Client: The target is a DUF2917 domain-containing protein from Neisseriales, possibly just one domain of it. The site mixes greasy side chains with charged ones, on strands and loops. How can an antibody Fv cover the former while giving the latter polar partners?

Target: MNTQLSLTPNEVIRLPTGSRWECVGGIGWLTQHGQDVKLRCGFAIDITDPAGAVVEAMGGALQLRLSDSAPVAFGRLIESRRRLA

Starting Fv: VH: QVQLVQSGGEVKKPGASVKVSCKASGYTFTGYFISWVRQAPGQGLEWMGWIDTDSGDAKYAQKVQGRVSMTIDTHTSTANMELRSLRSDDTAVYYCAKIKGGLGVILLDQAFDVWGQGTTVTVSS VL: DVVMTQSPLSLPVTLGQPASISCRSSQSLQTPVGNNILSWFQQRPGQSPRRLIYKASNRASGVPDRFSGSGSGTDFTLKISRVEAEDVGVYYCMQPLHYPPTFGGGTKVEIK

The two are predicted to dock like this:
Amino acid sequence: MNTQLSLTPNEVIRLPTGSRWECVGGIGWLTQHGQDVKLRCGFAIDITDPAGAVVEAMGGALQLRLSDSAPVAFGRLIESRRRLA
Amino acid sequence: QVQLVQSGGEVKKPGASVKVSCKASGYTFTGYFISWVRQAPGQGLEWMGWIDTDSGDAKYAQKVQGRVSMTIDTHTSTANMELRSLRSDDTAVYYCAKIKGGLGVILLDQAFDVWGQGTTVTVSS
Amino acid sequence: DVVMTQSPLSLPVTLGQPASISCRSSQSLQTPVGNNILSWFQQRPGQSPRRLIYKASNRASGVPDRFSGSGSGTDFTLKISRVEAEDVGVYYCMQPLHYPPTFGGGTKVEIK
Repeated sequence: MNTQLSLTPNEVIRLPTGSRWECVGGIGWLTQHGQDVKLRCGFAIDITDPAGAVVEAMGGALQLRLSDSAPVAFGRLIESRRRLA
Repeated sequence: QVQLVQSGGEVKKPGASVKVSCKASGYTFTGYFISWVRQAPGQGLEWMGWIDTDSGDAKYAQKVQGRVSMTIDTHTSTANMELRSLRSDDTAVYYCAKIKGGLGVILLDQAFDVWGQGTTVTVSS
Repeated sequence: DVVMTQSPLSLPVTLGQPASISCRSSQSLQTPVGNNILSWFQQRPGQSPRRLIYKASNRASGVPDRFSGSGSGTDFTLKISRVEAEDVGVYYCMQPLHYPPTFGGGTKVEIK
């Protein structure tokens, strides 16, 4: 069973370590391990920071889905737009 | 009306344990975290930990790790905090407060919006 | 842990006059999107804390408009434009952004 969340641009959340989340609408800014990651629709990310990951919506609403799946398979690795900042 | 009602005050001897309850009403208990915060006499606020009301998973502040247990009872909409091996410096008012979230997710911008009335725990020899 | 430092420790004020309380964090509370995740709480004598401000500048429901918050990054301010007798108490800043959440040491507001 997948849980789905919707965030407005005014909301800030923390996702738990050990979970996997897929962006199913909008664009998210996700921070873990001191690095920013742009999470685009169709991509998923594993939360590996022991403190969890902070997520915000960029521009419009963000829809996230908790994955039932095992750790990210090859070919679905998370793409980052800001991990080098 | 949304409220958190805590159990009554207690007087304990060093080495004993105390259990403080926090009963929620006026909202759906699941889909939140319950946080515990204490305040020693004349002192500031100290975070003790929180528990996910969906999963029952808890995280504890380092200072009390190993001496504290946090549990929930969804049937009675109640969160409980037990502190063991009490010392005189555990004398404090203990508060519960709610945070919207669940399944490990916490809404950070809405943290601690409703607090219980507090439970005074006095540890004296 | 993020250290939250408040000043002054004690703030005696005259009724009807403004009051200003400072909070400084040891790490930035600003998110990449630009939100500042800092809350202010009021604790009246003998009562539990009450949230006044969230996200640095947003008043919580039911909080009078004489309370305002400002600041960004590591420096934040709570202002009371005209202090009333009911505003006596201790004010705390708190950050939930960095685990674990931490509180400032408090600022006691009293009428002189």

Consultant: The structures and binding effects discussed here are all computed, and none is measured. Numbering runs sequentially along each chain.

At the start, CDR-H3 lies along the target, with VH Ile106 and Leu108 making backbone-to-backbone hydrogen bonds to target Arg14 and Val12. VH Val105 nestles among target Leu5, Ile13, Leu15 and Trp21. VL Thr31 and Asn35 hydrogen-bond to target Glu56, and the backbone of VL Pro96 and Leu97 bonds to target Arg14.

Client: Take each step against the best design so far. What does VL H98W do?

Consultant: It gives a poorer predicted binder. Histidine only grazes target Arg14, and tryptophan does the same. The larger ring gains nothing, though the contacts don't explain the decline.

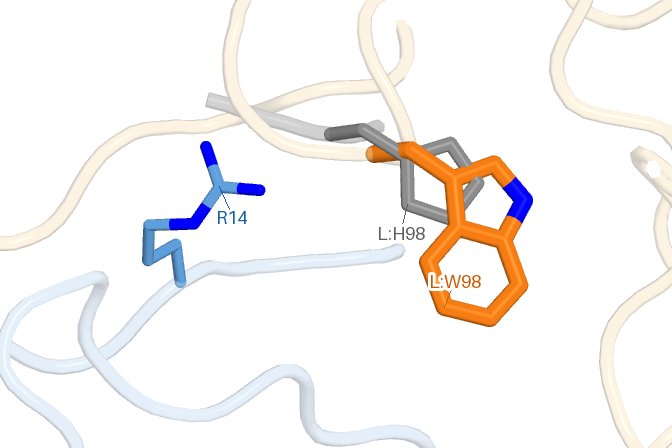
VL H98W near target Arg14, with the old side chain gray, the new one orange and target residues blue. Dashes in these pictures mark polar contacts in a single prediction; the discussion ignores those that don't recur across predictions.

Client: What about VH I106R + VL L97E?

Consultant: The pair is far less likely to bind, by the model, and no reliable pose emerges. Both original residues bond to target Arg14 through their backbones, and VL Leu97 also touches target Val54. Putting charges at these hydrophobic positions may disrupt the fit, but their effects can't be separated.

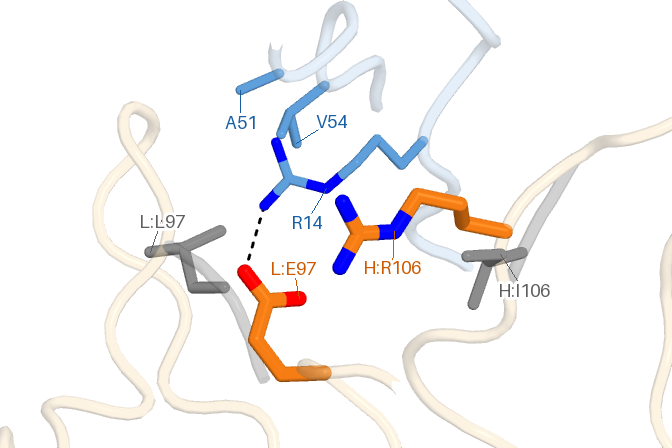
VH I106R + VL L97E with target Arg14, Ala51 and Val54.

Client: And VH D109E?

Consultant: It is predicted to bind more weakly. Aspartate hydrogen-bonds to the backbone of target Val12. In this setting, the longer glutamate loses that bond and lies against target Glu11, where like charges probably repel.

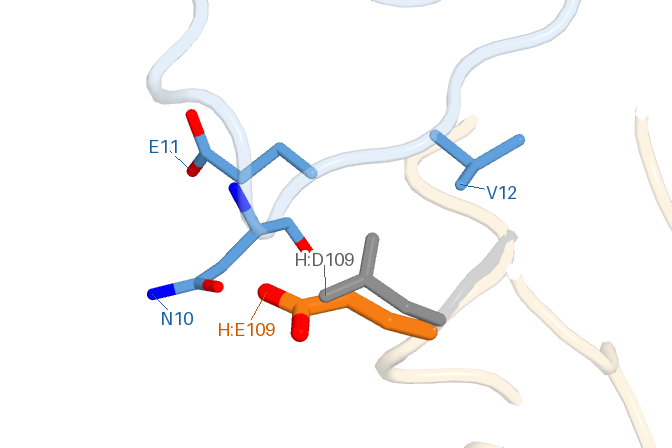
VH D109E with target Asn10, Glu11 and Val12.

Client: How does VH V105F + VL H98W fare?

Consultant: It is a much poorer predicted binder, and the model cannot place it with confidence. VL H98W alone does less damage, which points toward the phenylalanine. Its ring may be too big for the spot valine fills among target Leu5, Ile13, Leu15 and Trp21.

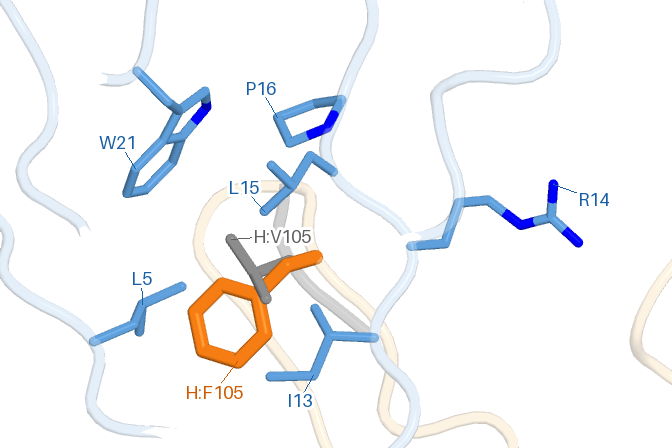
VH V105F with target Leu5, Ile13, Leu15 and Trp21.

Client: What happens with VH K59D + VH D109Y?

Consultant: Predicted binding is far weaker, again without a trustworthy pose. One mutation reverses a charge that only brushes target Pro50. The other puts a bulky ring in place of the aspartate bonded to target Val12. Either could be responsible.

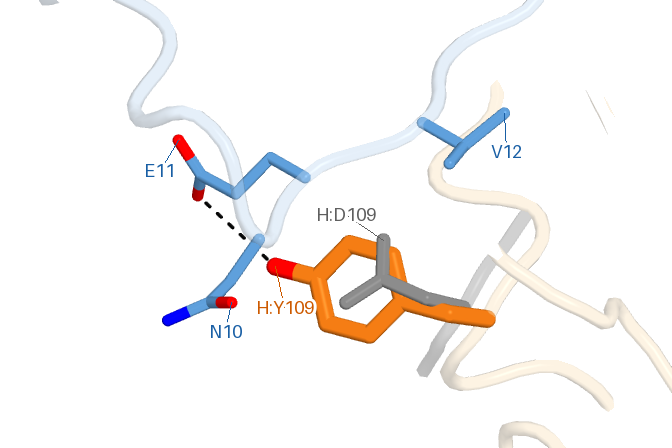
VH D109Y with target Asn10, Glu11 and Val12.

Client: And VH G102N + VL V33N?

Consultant: This is a better predicted binder, and it becomes the best design so far. VL Val33 rests against target Trp29 and Glu56. Asparagine gives up the Trp29 contact, but bonds through its backbone to Glu56 and also bonds to the backbone of target Ala57. VH Asn102 just reaches target Ile78, where glycine has no steady partner. The new hydrogen bonds are a plausible cause, though neither mutation is tested alone.

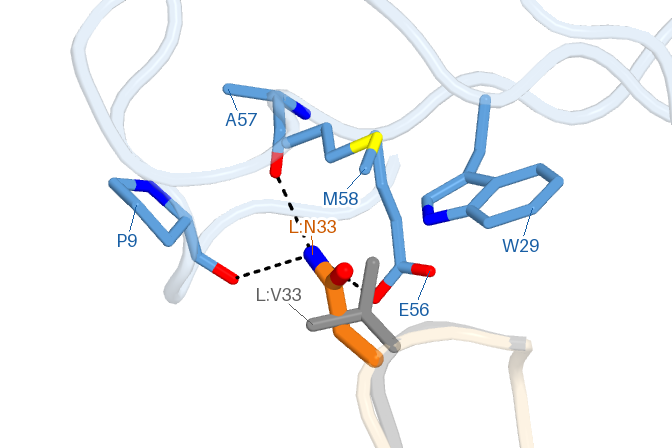
VL V33N, with the old binder laid onto the new pose, near target Trp29, Glu56 and Ala57.

Client: From there, what does VL P96D do?

Consultant: It is predicted to bind much more weakly. The backbone bond to target Arg14 survives, and VL Asn35 even gains contact with target Val12, so the contacts don't account for it. Proline's ring restricts the backbone and may hold CDR-L3 in a useful shape.

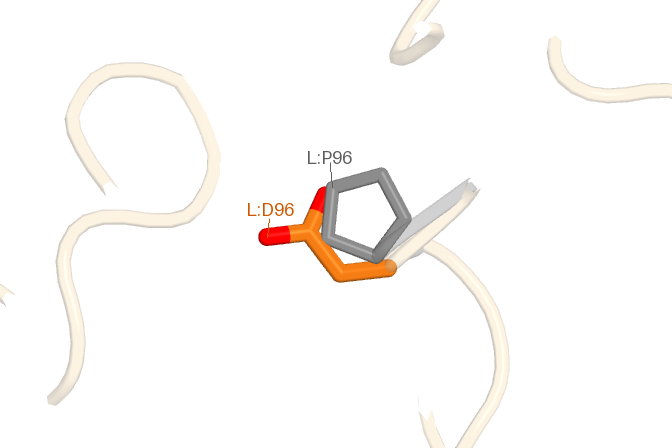
VL P96D, with no target residue close enough to be drawn.

Client: What about VH N102D + VH L103M?

Consultant: The design is less likely to bind, by the model. VH Asp102 loses asparagine's faint contact with target Ile78. VH Leu103, which at this stage lies against target Arg76 and Leu77, gives way to a methionine touching target Thr3. The added charge or the changed packing might be the cost.

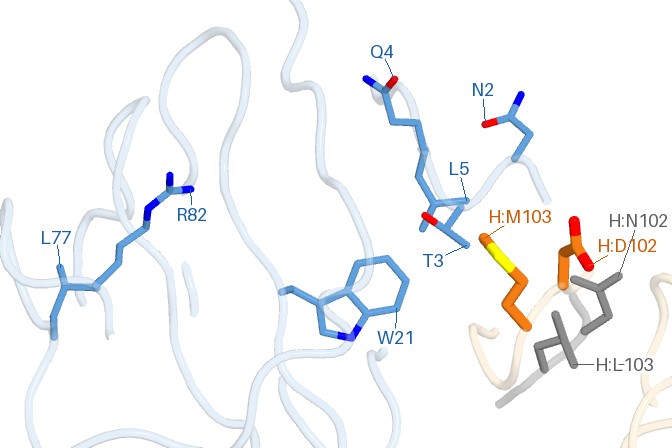
VH N102D + VH L103M with target Thr3, Leu5, Trp21 and Leu77.

Client: And VH D109E + VH Q110T?

Consultant: Together they are predicted to bind more tightly, and both are carried forward. The contacts say little about why. At VH 109, both acids now only skim target Asn10, Glu11 and Val12, and neither residue at VH 110 has a steady partner. VL Asn35 gains target Val12, while VH Leu108 loses target Val54. Since D109E alone is unfavorable earlier, the threonine or the changed background may make the difference.

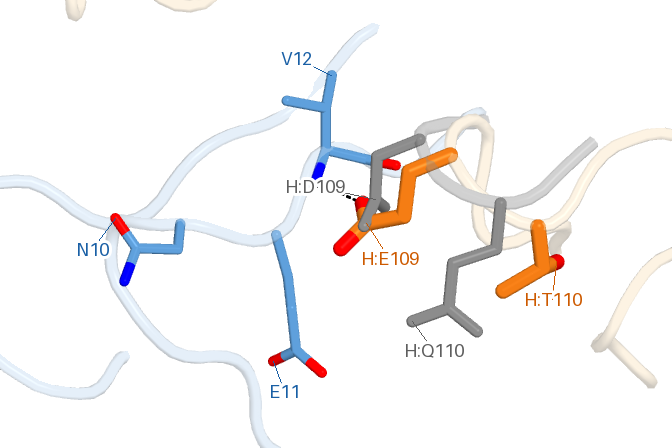
VH D109E + VH Q110T with target Asn10, Glu11 and Val12.

Client: What does VH L107Y do?

Consultant: It yields a better predicted binder, which is now the best design so far. Leucine at this stage contacts target Glu11, whereas tyrosine spans both Glu11 and Ile13. The broad ring probably covers more of this partly polar, partly greasy surface. The gain comes even though VH Glu109 now sits near the like charge of target Glu11.

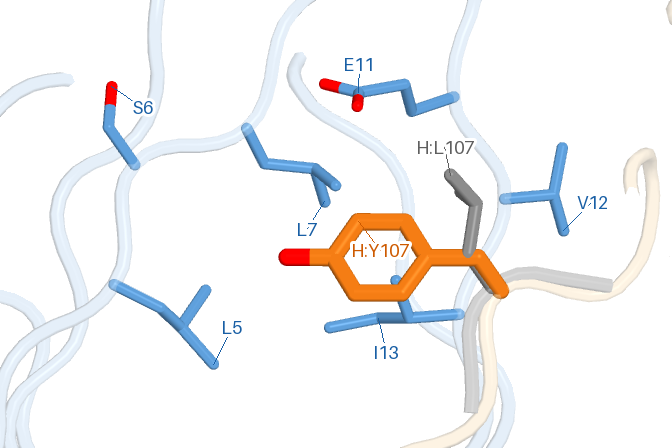
VH L107Y with target Leu5, Leu7, Glu11 and Ile13.

Client: How about VL T31L + VL Y99V?

Consultant: Predicted binding is about the same, so neither is kept. Leucine trades threonine's hydrogen bond to target Glu56 for wider contact across Val12, Val54 and Glu56. VL Val99 keeps tyrosine's contact with target Ala51 and adds Arg14. Elsewhere, VL Pro32 gains target Asp36, while VH Leu103 and Leu108 lose target Thr3 and Ile13 respectively. The gains and losses seem to cancel.

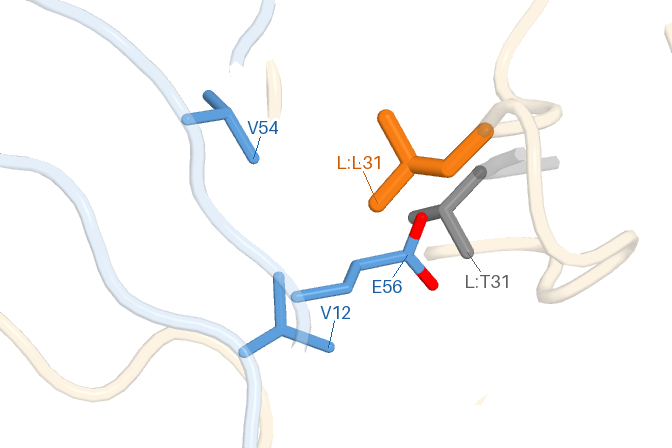
VL T31L with target Val12, Val54 and Glu56.

Client: And VH Y107A + VL P96A?

Consultant: That is a far poorer predicted binder. VH Ala107 hardly reaches target Val12 and Ile13, giving up the ring's coverage of Glu11 and Ile13. VL Ala96 loses the backbone bond to target Arg14. Both losses could contribute.

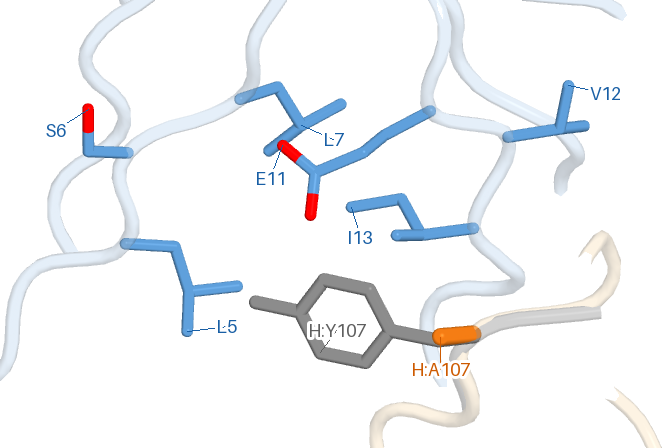
VH Y107A with target Glu11, Val12 and Ile13.

Client: What about VH Y107S alone?

Consultant: It is much less likely to bind, by the model. Like alanine, serine makes only glancing contact with target Val12 and Ile13. It has a hydroxyl, as tyrosine does, so the ring's size and reach appear to be what matters.

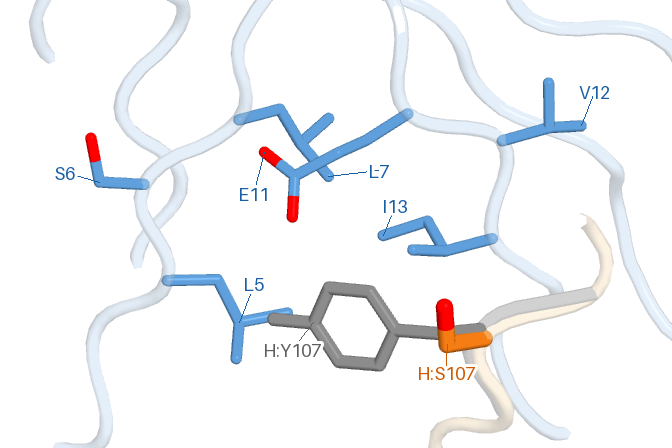
VH Y107S with target Glu11, Val12 and Ile13.

Client: How does VH E109D + VL N33R compare?

Consultant: It is an equally good predicted binder, near enough, and the best design so far stands. Both acids at VH 109 touch target Glu11 and bond to the backbone of Val12. Aspartate eases the like-charge approach, and VH Lys100 gains a salt bridge with target Glu11, but VL Tyr99 loses target Ala51. VL Arg33 keeps asparagine's bonds to target Glu56 and Ala57 without forming a salt bridge of its own.

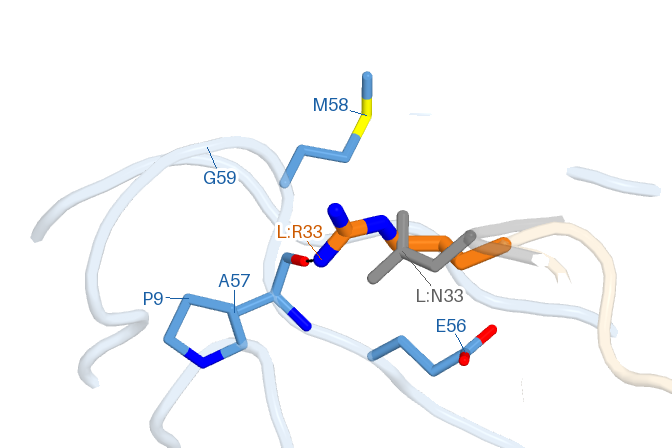
VL N33R with target Glu56, Ala57 and Met58.

Client: And VH L103F + VL N33Q?

Consultant: Predicted affinity is essentially unchanged, and the pair is not adopted. VH Phe103 touches target Met1 in place of leucine's Thr3. VL Gln33 retains the backbone bond to target Glu56 but drops the one to Ala57, and VL Tyr99 again loses target Ala51. Both positions look fairly tolerant, unless opposing effects cancel.

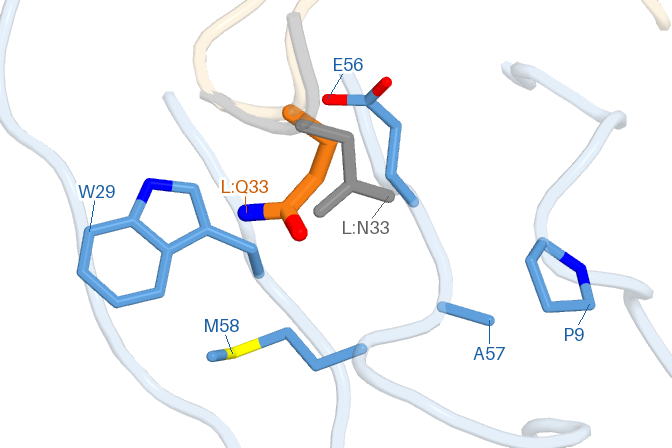
VL N33Q with target Trp29, Glu56 and Ala57.

Client: What does VH V105L + VL L97N do?

Consultant: It is predicted to bind far more weakly. VH Leu105 keeps target Ile13, Leu15 and Trp21 but loses Leu5. VL Asn97 keeps the backbone bond to target Arg14 but loses Val54. VH Leu108 and VL Tyr99 also lose contacts, while VL Pro32 gains target Asp36. Poorer hydrophobic fit is a likely reason, though neither mutation can be singled out.

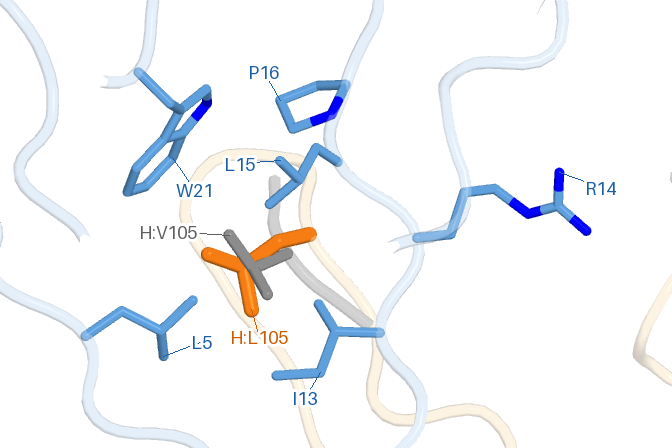
VH V105L with target Leu5, Ile13, Leu15 and Trp21.

Client: And VH G104F + VL K55L?

Consultant: The result is a much poorer predicted binder. VH Gly104 only skims target Arg14 and Pro16. Phenylalanine reaches target Trp21 and Leu66, but VH Val105 loses Trp21 and VH Leu103 loses Thr3, as though the ring displaces its neighbors. VL Leu55 also cannot make lysine's hydrogen bond to the backbone of target Asn10. Either change could explain the drop.

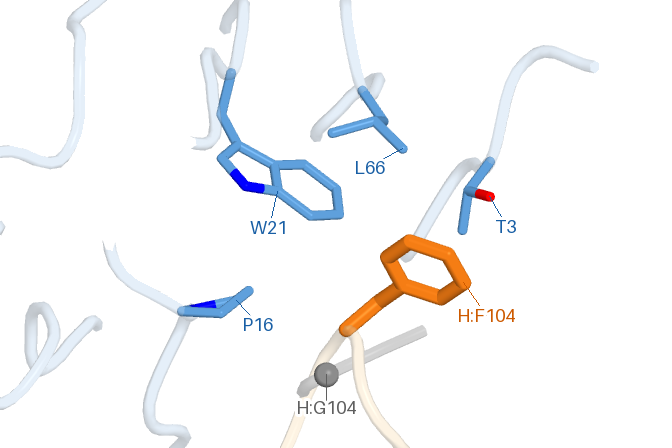
VH G104F with target Thr3, Pro16, Trp21 and Leu66.

Client: Which design comes out best overall?

Consultant: The one carrying VH G102N + VH L107Y + VH D109E + VH Q110T + VL V33N. It is a far better predicted binder than the start, with a confidently modelled interface.

Final Fv: VH: QVQLVQSGGEVKKPGASVKVSCKASGYTFTGYFISWVRQAPGQGLEWMGWIDTDSGDAKYAQKVQGRVSMTIDTHTSTANMELRSLRSDDTAVYYCAKIKGNLGVIYLETAFDVWGQGTTVTVSS VL: DVVMTQSPLSLPVTLGQPASISCRSSQSLQTPNGNNILSWFQQRPGQSPRRLIYKASNRASGVPDRFSGSGSGTDFTLKISRVEAEDVGVYYCMQPLHYPPTFGGGTKVEIK

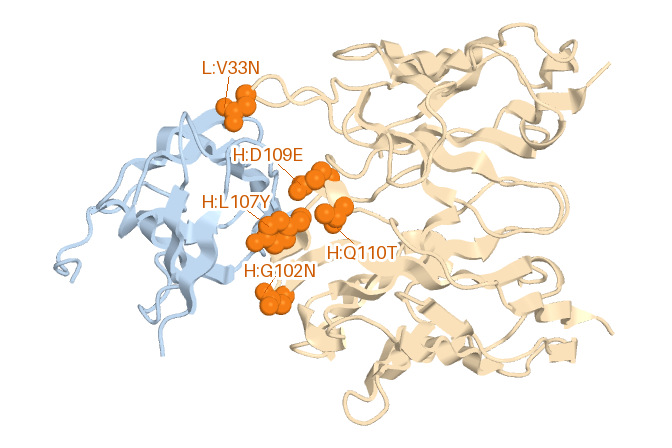
The whole final complex, with the target pale blue, the binder pale orange and side chains that differ from the start as orange spheres.

Client: So what does this target want from a binder?

Consultant: The predictions favor a CDR-H3 that pairs its backbone with target Val12 and Arg14, through VH Leu108 and Ile106. They favor compact valine at VH 105 for the hydrophobic cluster, and a large side chain, best seen with tyrosine, at VH 107 over target Glu11 and Ile13. Either acid can serve at VH 109, depending on context.

On VL, they favor Pro96 and hydrophobic Leu97 presenting their backbone to target Arg14, Lys55 bonding to target Asn10, and polar partners around target Glu56, with some latitude at VL 31 and 33.

The clearest things to avoid are a small residue at VH 107, aspartate at VL 96 and, less severely, tryptophan at VL 98. On the weaker evidence of paired mutations, the predictions also disfavor extra bulk at VH 104, 105 or 109, a charge at VH 106, and a polar or charged side chain at VL 97.